A phenylalanine on one of the target's helices sits in the middle of this site, with a histidine-bearing loop and several acidic side chains nearby. The target is a bacterial DUF302 domain-containing protein, and the binder is a 91-residue helical minibinder.

Target sequence: MTLATINYGILRNTSLGFDDAVETVTAVLAEEGFGILTQIDVQATLKKKLDVDRPKYLILGACNPNLANNVLNAEPWAGLLLPCNVVVQEIDGGTQIAFMDPEVIQRETHNAAVFDTACDAKERLTRAANSLPE

Starting binder: GFEELIRKIEKLKEKLDIEDARLAESALYHVKQFYENYQQGGLKGISLKEVEDFLRMLRRQKRMTKNPEAKKLYQELIEFFEELYEEVKAQ

That phenylalanine, target F115, is initially covered by L23 from binder helix 2 and by M57, R60, Q61 and M64 from helix 3. All structures and binding changes here come from computation, with nothing measured at the bench. Mutations always refer to the binder, and each design is built on the running best, beginning with the starting sequence.

## Design 1: D53V/M57F

On helix 3, D53 rests against target A112 and A113, while M57 lies across A112 and F115. The design is predicted to bind worse than the start and is dropped. It has no reliable docked position. A rigid ring may fit less easily than methionine, but the valine could equally be responsible.

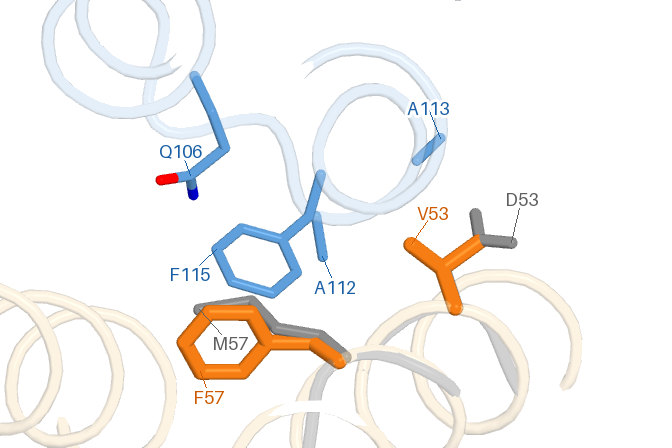
D53V/M57F is overlaid on the earlier pose near target Q106, A112, A113 and F115, with old side chains gray, new ones orange and target residues blue. The close-ups each come from a single predicted structure, whose polar contacts are dashed; the text counts only contacts that most of the models share.

## Design 2: Y29E/D53L/R56S

Y29 on helix 2 leans on target H110, D53 meets the target's alanine pair, and R56 grazes target D116. Predicted binding is worse, so the start remains the running best. The placement is too uncertain to read contacts from, though losing the ring beside H110 is one plausible cost.

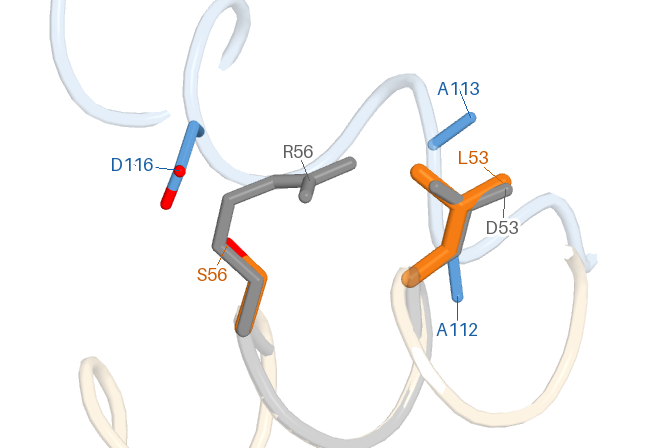
D53L and R56S are superimposed on the earlier pose beside target A112, A113 and D116.

## Design 3: I18Q/Y29W

I18 on helix 2 has no consistent partner, and Y29 touches target H110. This pair is predicted to bind better and becomes the running best. W29 keeps the H110 contact, binder H30 now joins it, and Q18 makes no steady contact. The broader indole may cover the histidine more fully, although the mutations are not tested separately.

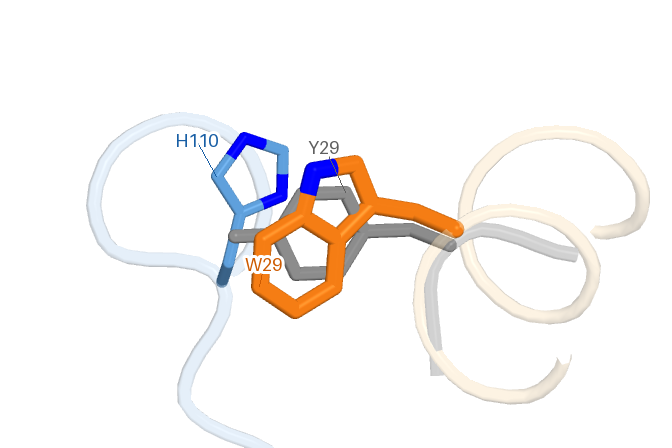
Y29W is shown next to target H110.

## Design 4: R22T/W29Y/F54W

R22 on helix 2 hydrogen-bonds to target N7 and sits near the like-charged R107. W29 contacts target H110, and F54 on helix 3 just reaches A112. The combination is predicted to bind far worse and is discarded. With no dependable pose, I can only suggest a lost hydrogen bond, a smaller ring at 29 or crowding at 54.

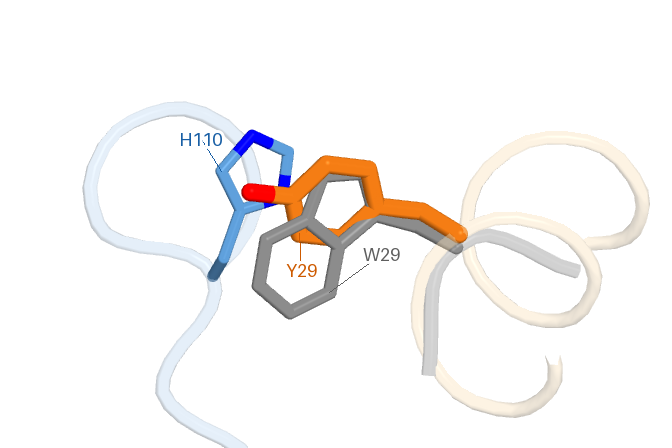
W29Y is laid onto the earlier pose beside target H110.

## Design 5: R22E/R56P/R60D

R22 bonds to target N7, and R56 lies against D116. R60 runs along target F115, D116 and C119, forming salt bridges with D116 and E123. The prediction is far worse binding, without a settled pose, and nothing is kept. Aspartate at 60 would face an acidic patch, and proline could distort helix 3, so there are at least two suspects.

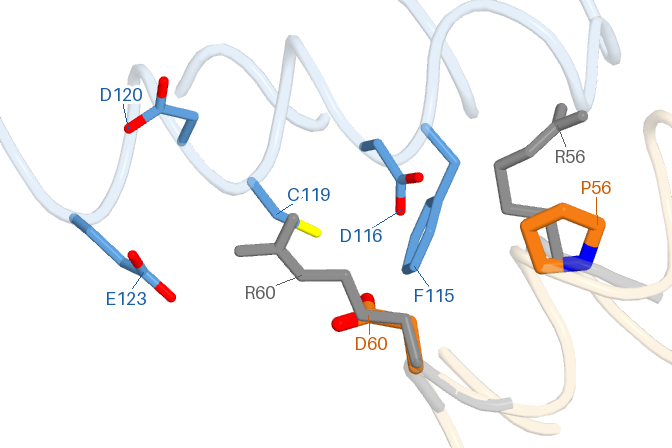
R60D and R56P are overlaid on the earlier pose near target F115, D116, C119, D120 and E123.

## Design 6: W29A/R56K

W29 covers target H110, and R56 contacts target D116. This variant is predicted to bind far worse, leaving design 3 in place. No trustworthy pose emerges. Since lysine preserves the charge at 56, removing the indole seems the likelier cause, though the pair cannot establish that.

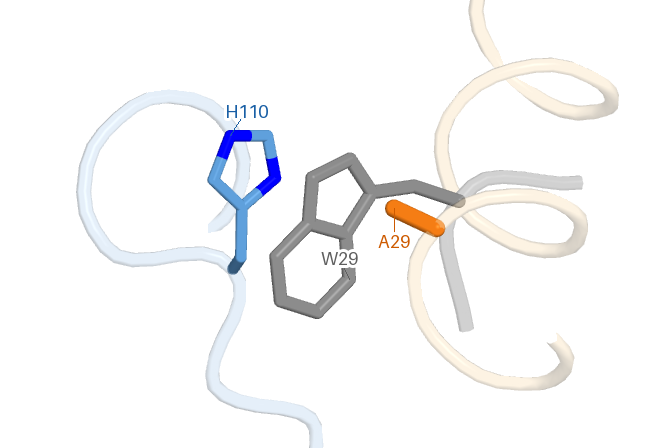
W29A is shown with target H110.

## Design 7: L23R/S26E/H30F

Along one face of helix 2, L23 touches target F115, S26 hydrogen-bonds to Q106, and H30 sits against H110 and A112. The design is predicted to bind far better, and all three mutations carry forward.

R23 forms a salt bridge with target E103, despite the nearby positive K122, which now pairs with binder E19. E26 hydrogen-bonds to both Q106 and H110 on the target, and F30 spreads over H110, N111 and A112. The gain probably reflects some mix of complementary charges, glutamate's longer reach and fuller coverage of the loop.

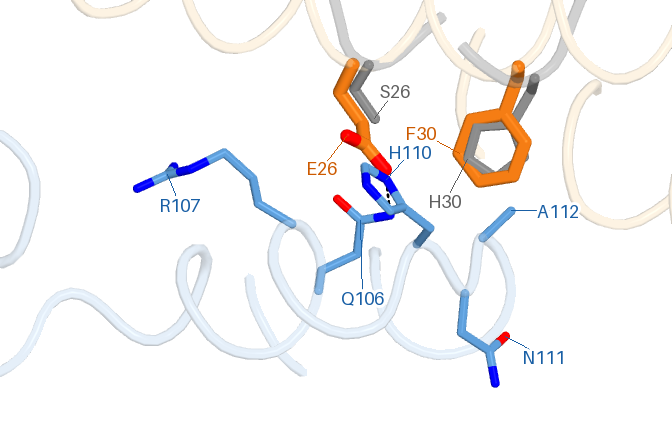
H30F and S26E are shown among target Q106, R107, H110, N111 and A112.

## Design 8: R22K/D53E

R22 bonds to target N7 near R107, and D53 touches target A112 and A113. Both mutations preserve charge. Binding is predicted to be worse, so neither is kept. K22 lies against R107 without bonding to N7, which binder Q18 picks up instead, and E53 touches only A113. Side-chain shape and length apparently matter at one or both positions.

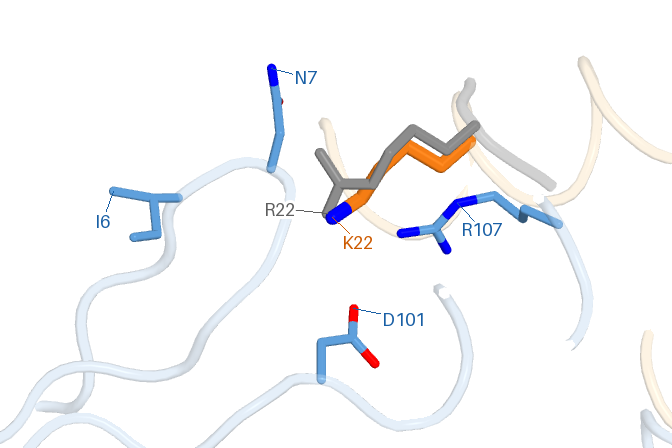
R22K is shown near target I6, N7, D101 and R107.

## Design 9: Q18I/R23L

Both positions revert to their starting residues, from a Q18 that brushes target N7 and an R23 that pairs with target E103. The result is predicted to bind worse, and design 7 stays. L23 returns to target F115, while I18 has no stable contact. The missing salt bridge is the likeliest explanation, although position 18 may contribute.

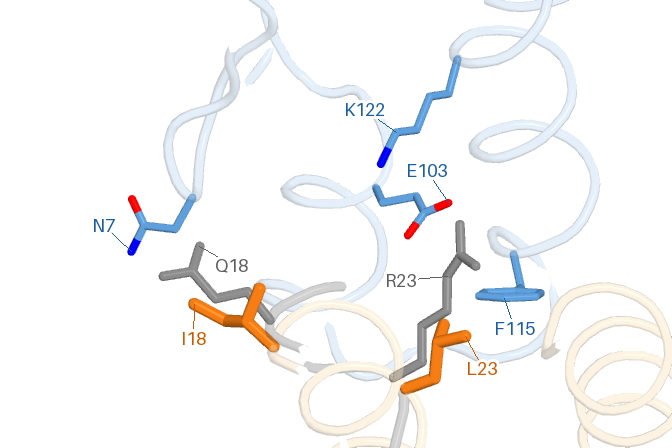
R23L and Q18I appear with target N7, E103, F115 and K122.

## Design 10: E26N/W29Y/F30Q

E26 bonds to target Q106 and H110, W29 leans on H110, and F30 spans H110 through A112. Predicted binding is worse, and the set is dropped. The shorter N26 bonds only to Q106, Y29 still touches H110, and Q30 trades broad packing for a hydrogen bond to the H110 backbone. That new bond seemingly cannot make up for the looser coverage.

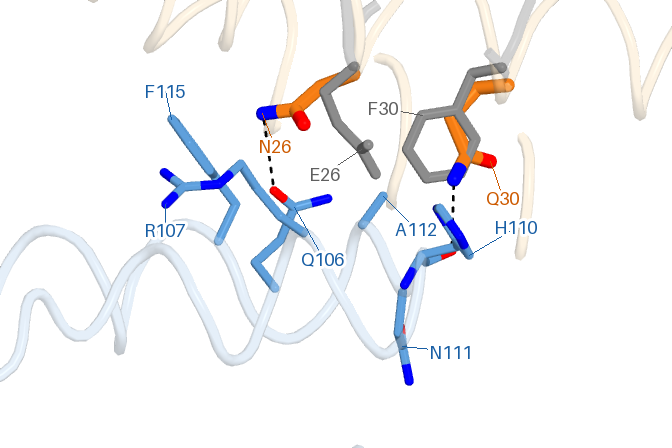
F30Q and E26N are shown around target Q106, H110, N111 and A112.

## Design 11: E19W/W29T/M57V

E19 pairs with target K122, W29 contacts H110, and M57 covers A112 and F115. This one is predicted to bind far worse and is set aside, with its docking unresolved. It removes a charge partner and puts short, branched residues in both contact helices, which could cost packing as well as helix stability.

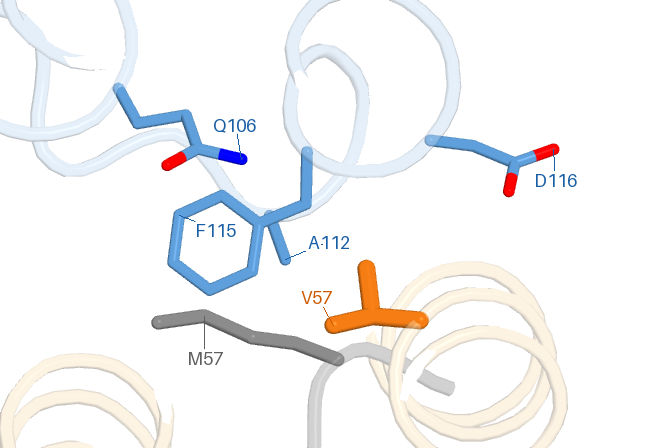
M57V is shown near target Q106, A112, F115 and D116.

## Design 12: R22Q/Q61A

R22 bonds to target N7 close to R107, while Q61 on helix 3 touches target F115. The design is predicted to bind better and takes over as the running best.

Q22 hydrogen-bonds to the N7 backbone and rests against R107, and A61 still contacts F115. Elsewhere, Q18 bonds to the backbone of target I6 and R23 gains contact with F115, although R60 loses its packing against D116. Glutamine may ease repulsion while keeping a hydrogen bond, and alanine may leave more room around F115. Their shares cannot be separated.

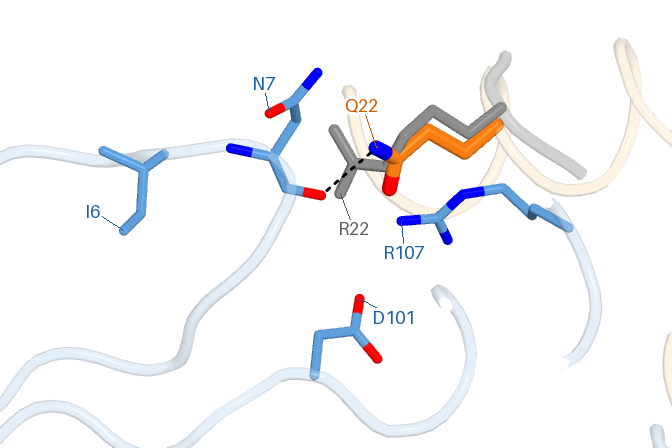
R22Q appears beside target I6, N7, D101 and R107.

## Design 13: Q33K/A70L/L77I

Q33 is on helix 2, A70 and L77 are on helix 4, and none consistently touches the target. Better binding is predicted, so all three enter the running best. The new side chains make no steady target contacts either. R60 regains its packing against target D116, but the contacts do not really explain the improvement.

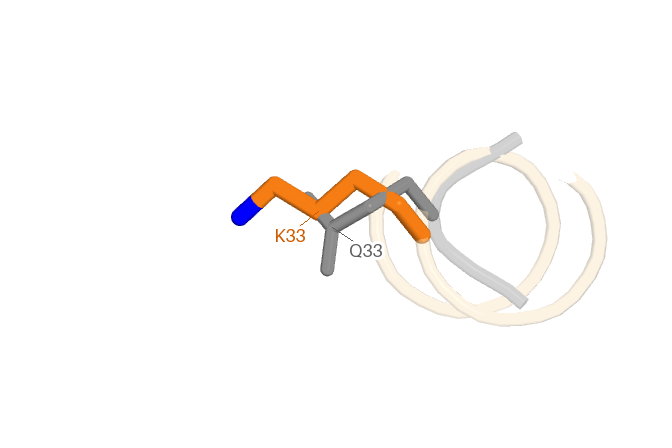
Q33K is shown with no target residue close enough to draw.

## Design 14: R23G/W29T/D53I

R23 engages target E103 and F115, W29 now both packs against and hydrogen-bonds to H110, and D53 meets A112 and A113. The variant is predicted to bind far worse and is not kept. There is no convincing pose to inspect. Losing the salt bridge and the indole could both hurt, and glycine may loosen helix 2.

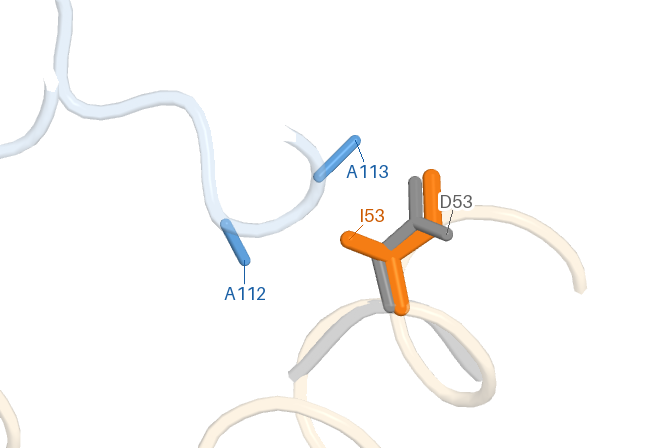
D53I is superimposed on the earlier pose by target A112 and A113.

## Design 15: R23A/E26W/F30H

R23 reaches target E103 and F115, E26 bonds to Q106 and H110, and F30 lies over H110, N111 and A112. Binding is predicted to be far worse, and design 13 remains. The binder cannot be placed with confidence. Presumably alanine gives up the charge pairing, while tryptophan may be too bulky for glutamate's polar niche.

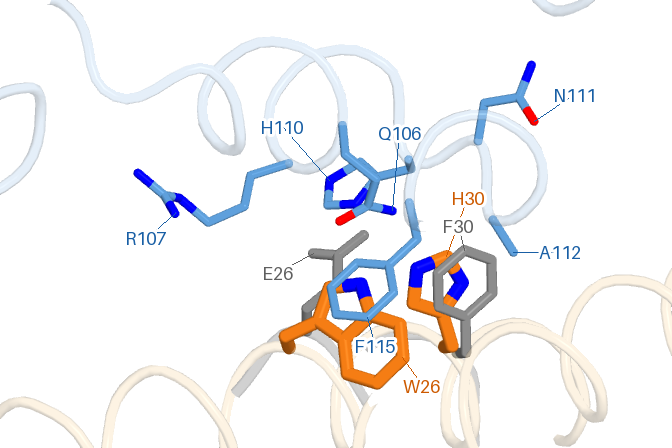
F30H and E26W are laid onto the earlier pose near target Q106, H110, N111 and A112.

## Design 16: D53Y/M57F/R60Y

D53 and M57 together cover target A112, A113 and F115, and R60 forms salt bridges with target D116, D120 and E123. With these aromatics, the design is predicted to bind far worse and is discarded. Its pose is unreliable, but tyrosine cannot replace arginine's charge, and the rings may crowd the target helix.

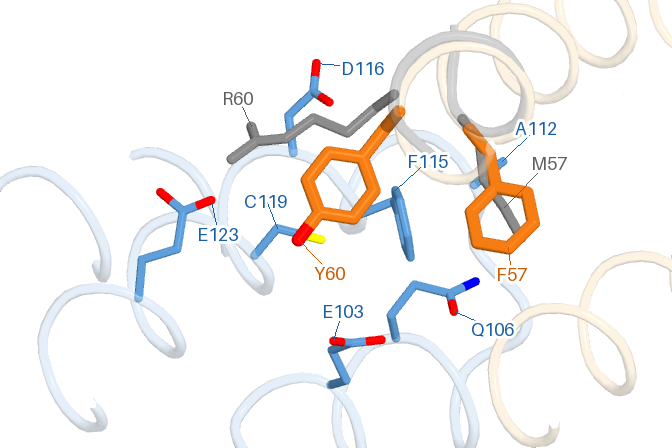
R60Y and M57F are overlaid on the earlier pose near target A112, F115, D116, C119 and E123.

## Design 17: Q22M/R23D/M57L

Q22 bonds to the backbone of target N7, R23 engages E103 and F115, and M57 touches A112 and F115. The prediction is far worse binding, so the running best is unchanged.

M22 contacts N7 and R107 without a hydrogen bond, L57 keeps methionine's partners, and D23 puts a negative charge near E103. Binder E19 also loses its salt bridge to target K122, and E26 its packing against Q106. Charge reversal at 23 is the leading suspect, though it is not isolated.

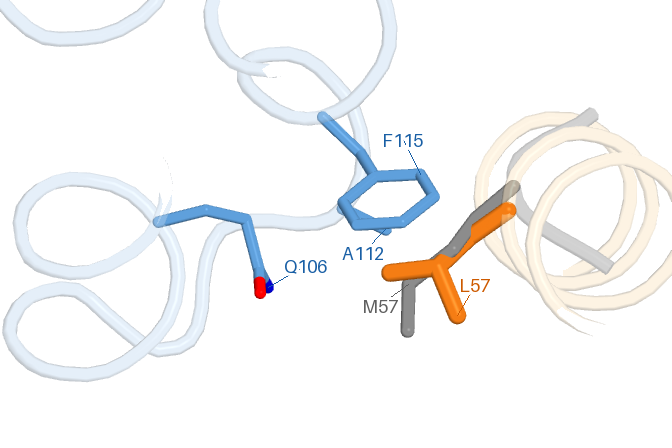
M57L is shown with target Q106, A112 and F115.

## What the target wants

The overall best is design 13, which is predicted to bind far better than the start and has a confidently modelled interface. It carries I18Q/R22Q/L23R/S26E/Y29W/H30F/Q33K/Q61A/A70L/L77I.

Final binder: GFEELIRKIEKLKEKLDQEDAQRAEEALWFVKKFYENYQQGGLKGISLKEVEDFLRMLRRAKRMTKNPELKKLYQEIIEFFEELYEEVKAQ

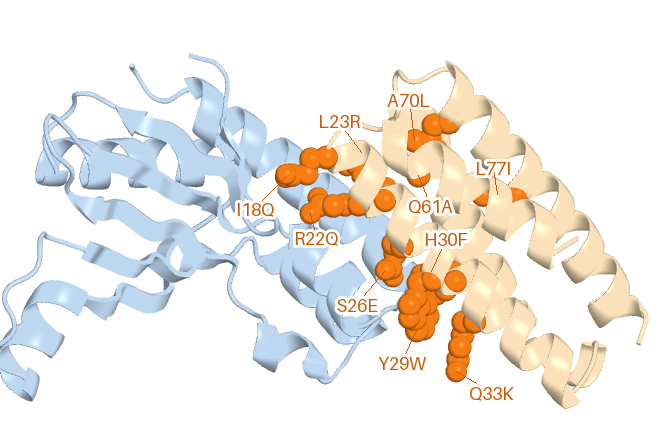
The final complex is shown with the target pale blue, the binder pale orange and side chains that differ from the start as orange spheres.

Because the mutations come in groups, preferences at single positions are inferences. On helix 2, the predictions favor large aromatics, W29 and F30, around the target's H110 loop, with E26 long enough to bond to both Q106 and H110. They also favor complementary charges, with R23 facing target E103 and E19 facing target K122. Neutral glutamines at 18 and 22 supply hydrogen bonds to target T5, I6 and N7.

On helix 3, the favored arrangement has M57, A61 and M64 around target F115, a short D53 against A112 and A113, and R60 reaching the acidic D116, D120 and E123. Position 64 is never varied, so its alternatives are unknown.

The predictions argue against combinations that put acids at 23 or 60, shrink W29, replace D53 or M57, or introduce proline or glycine into the contact helices.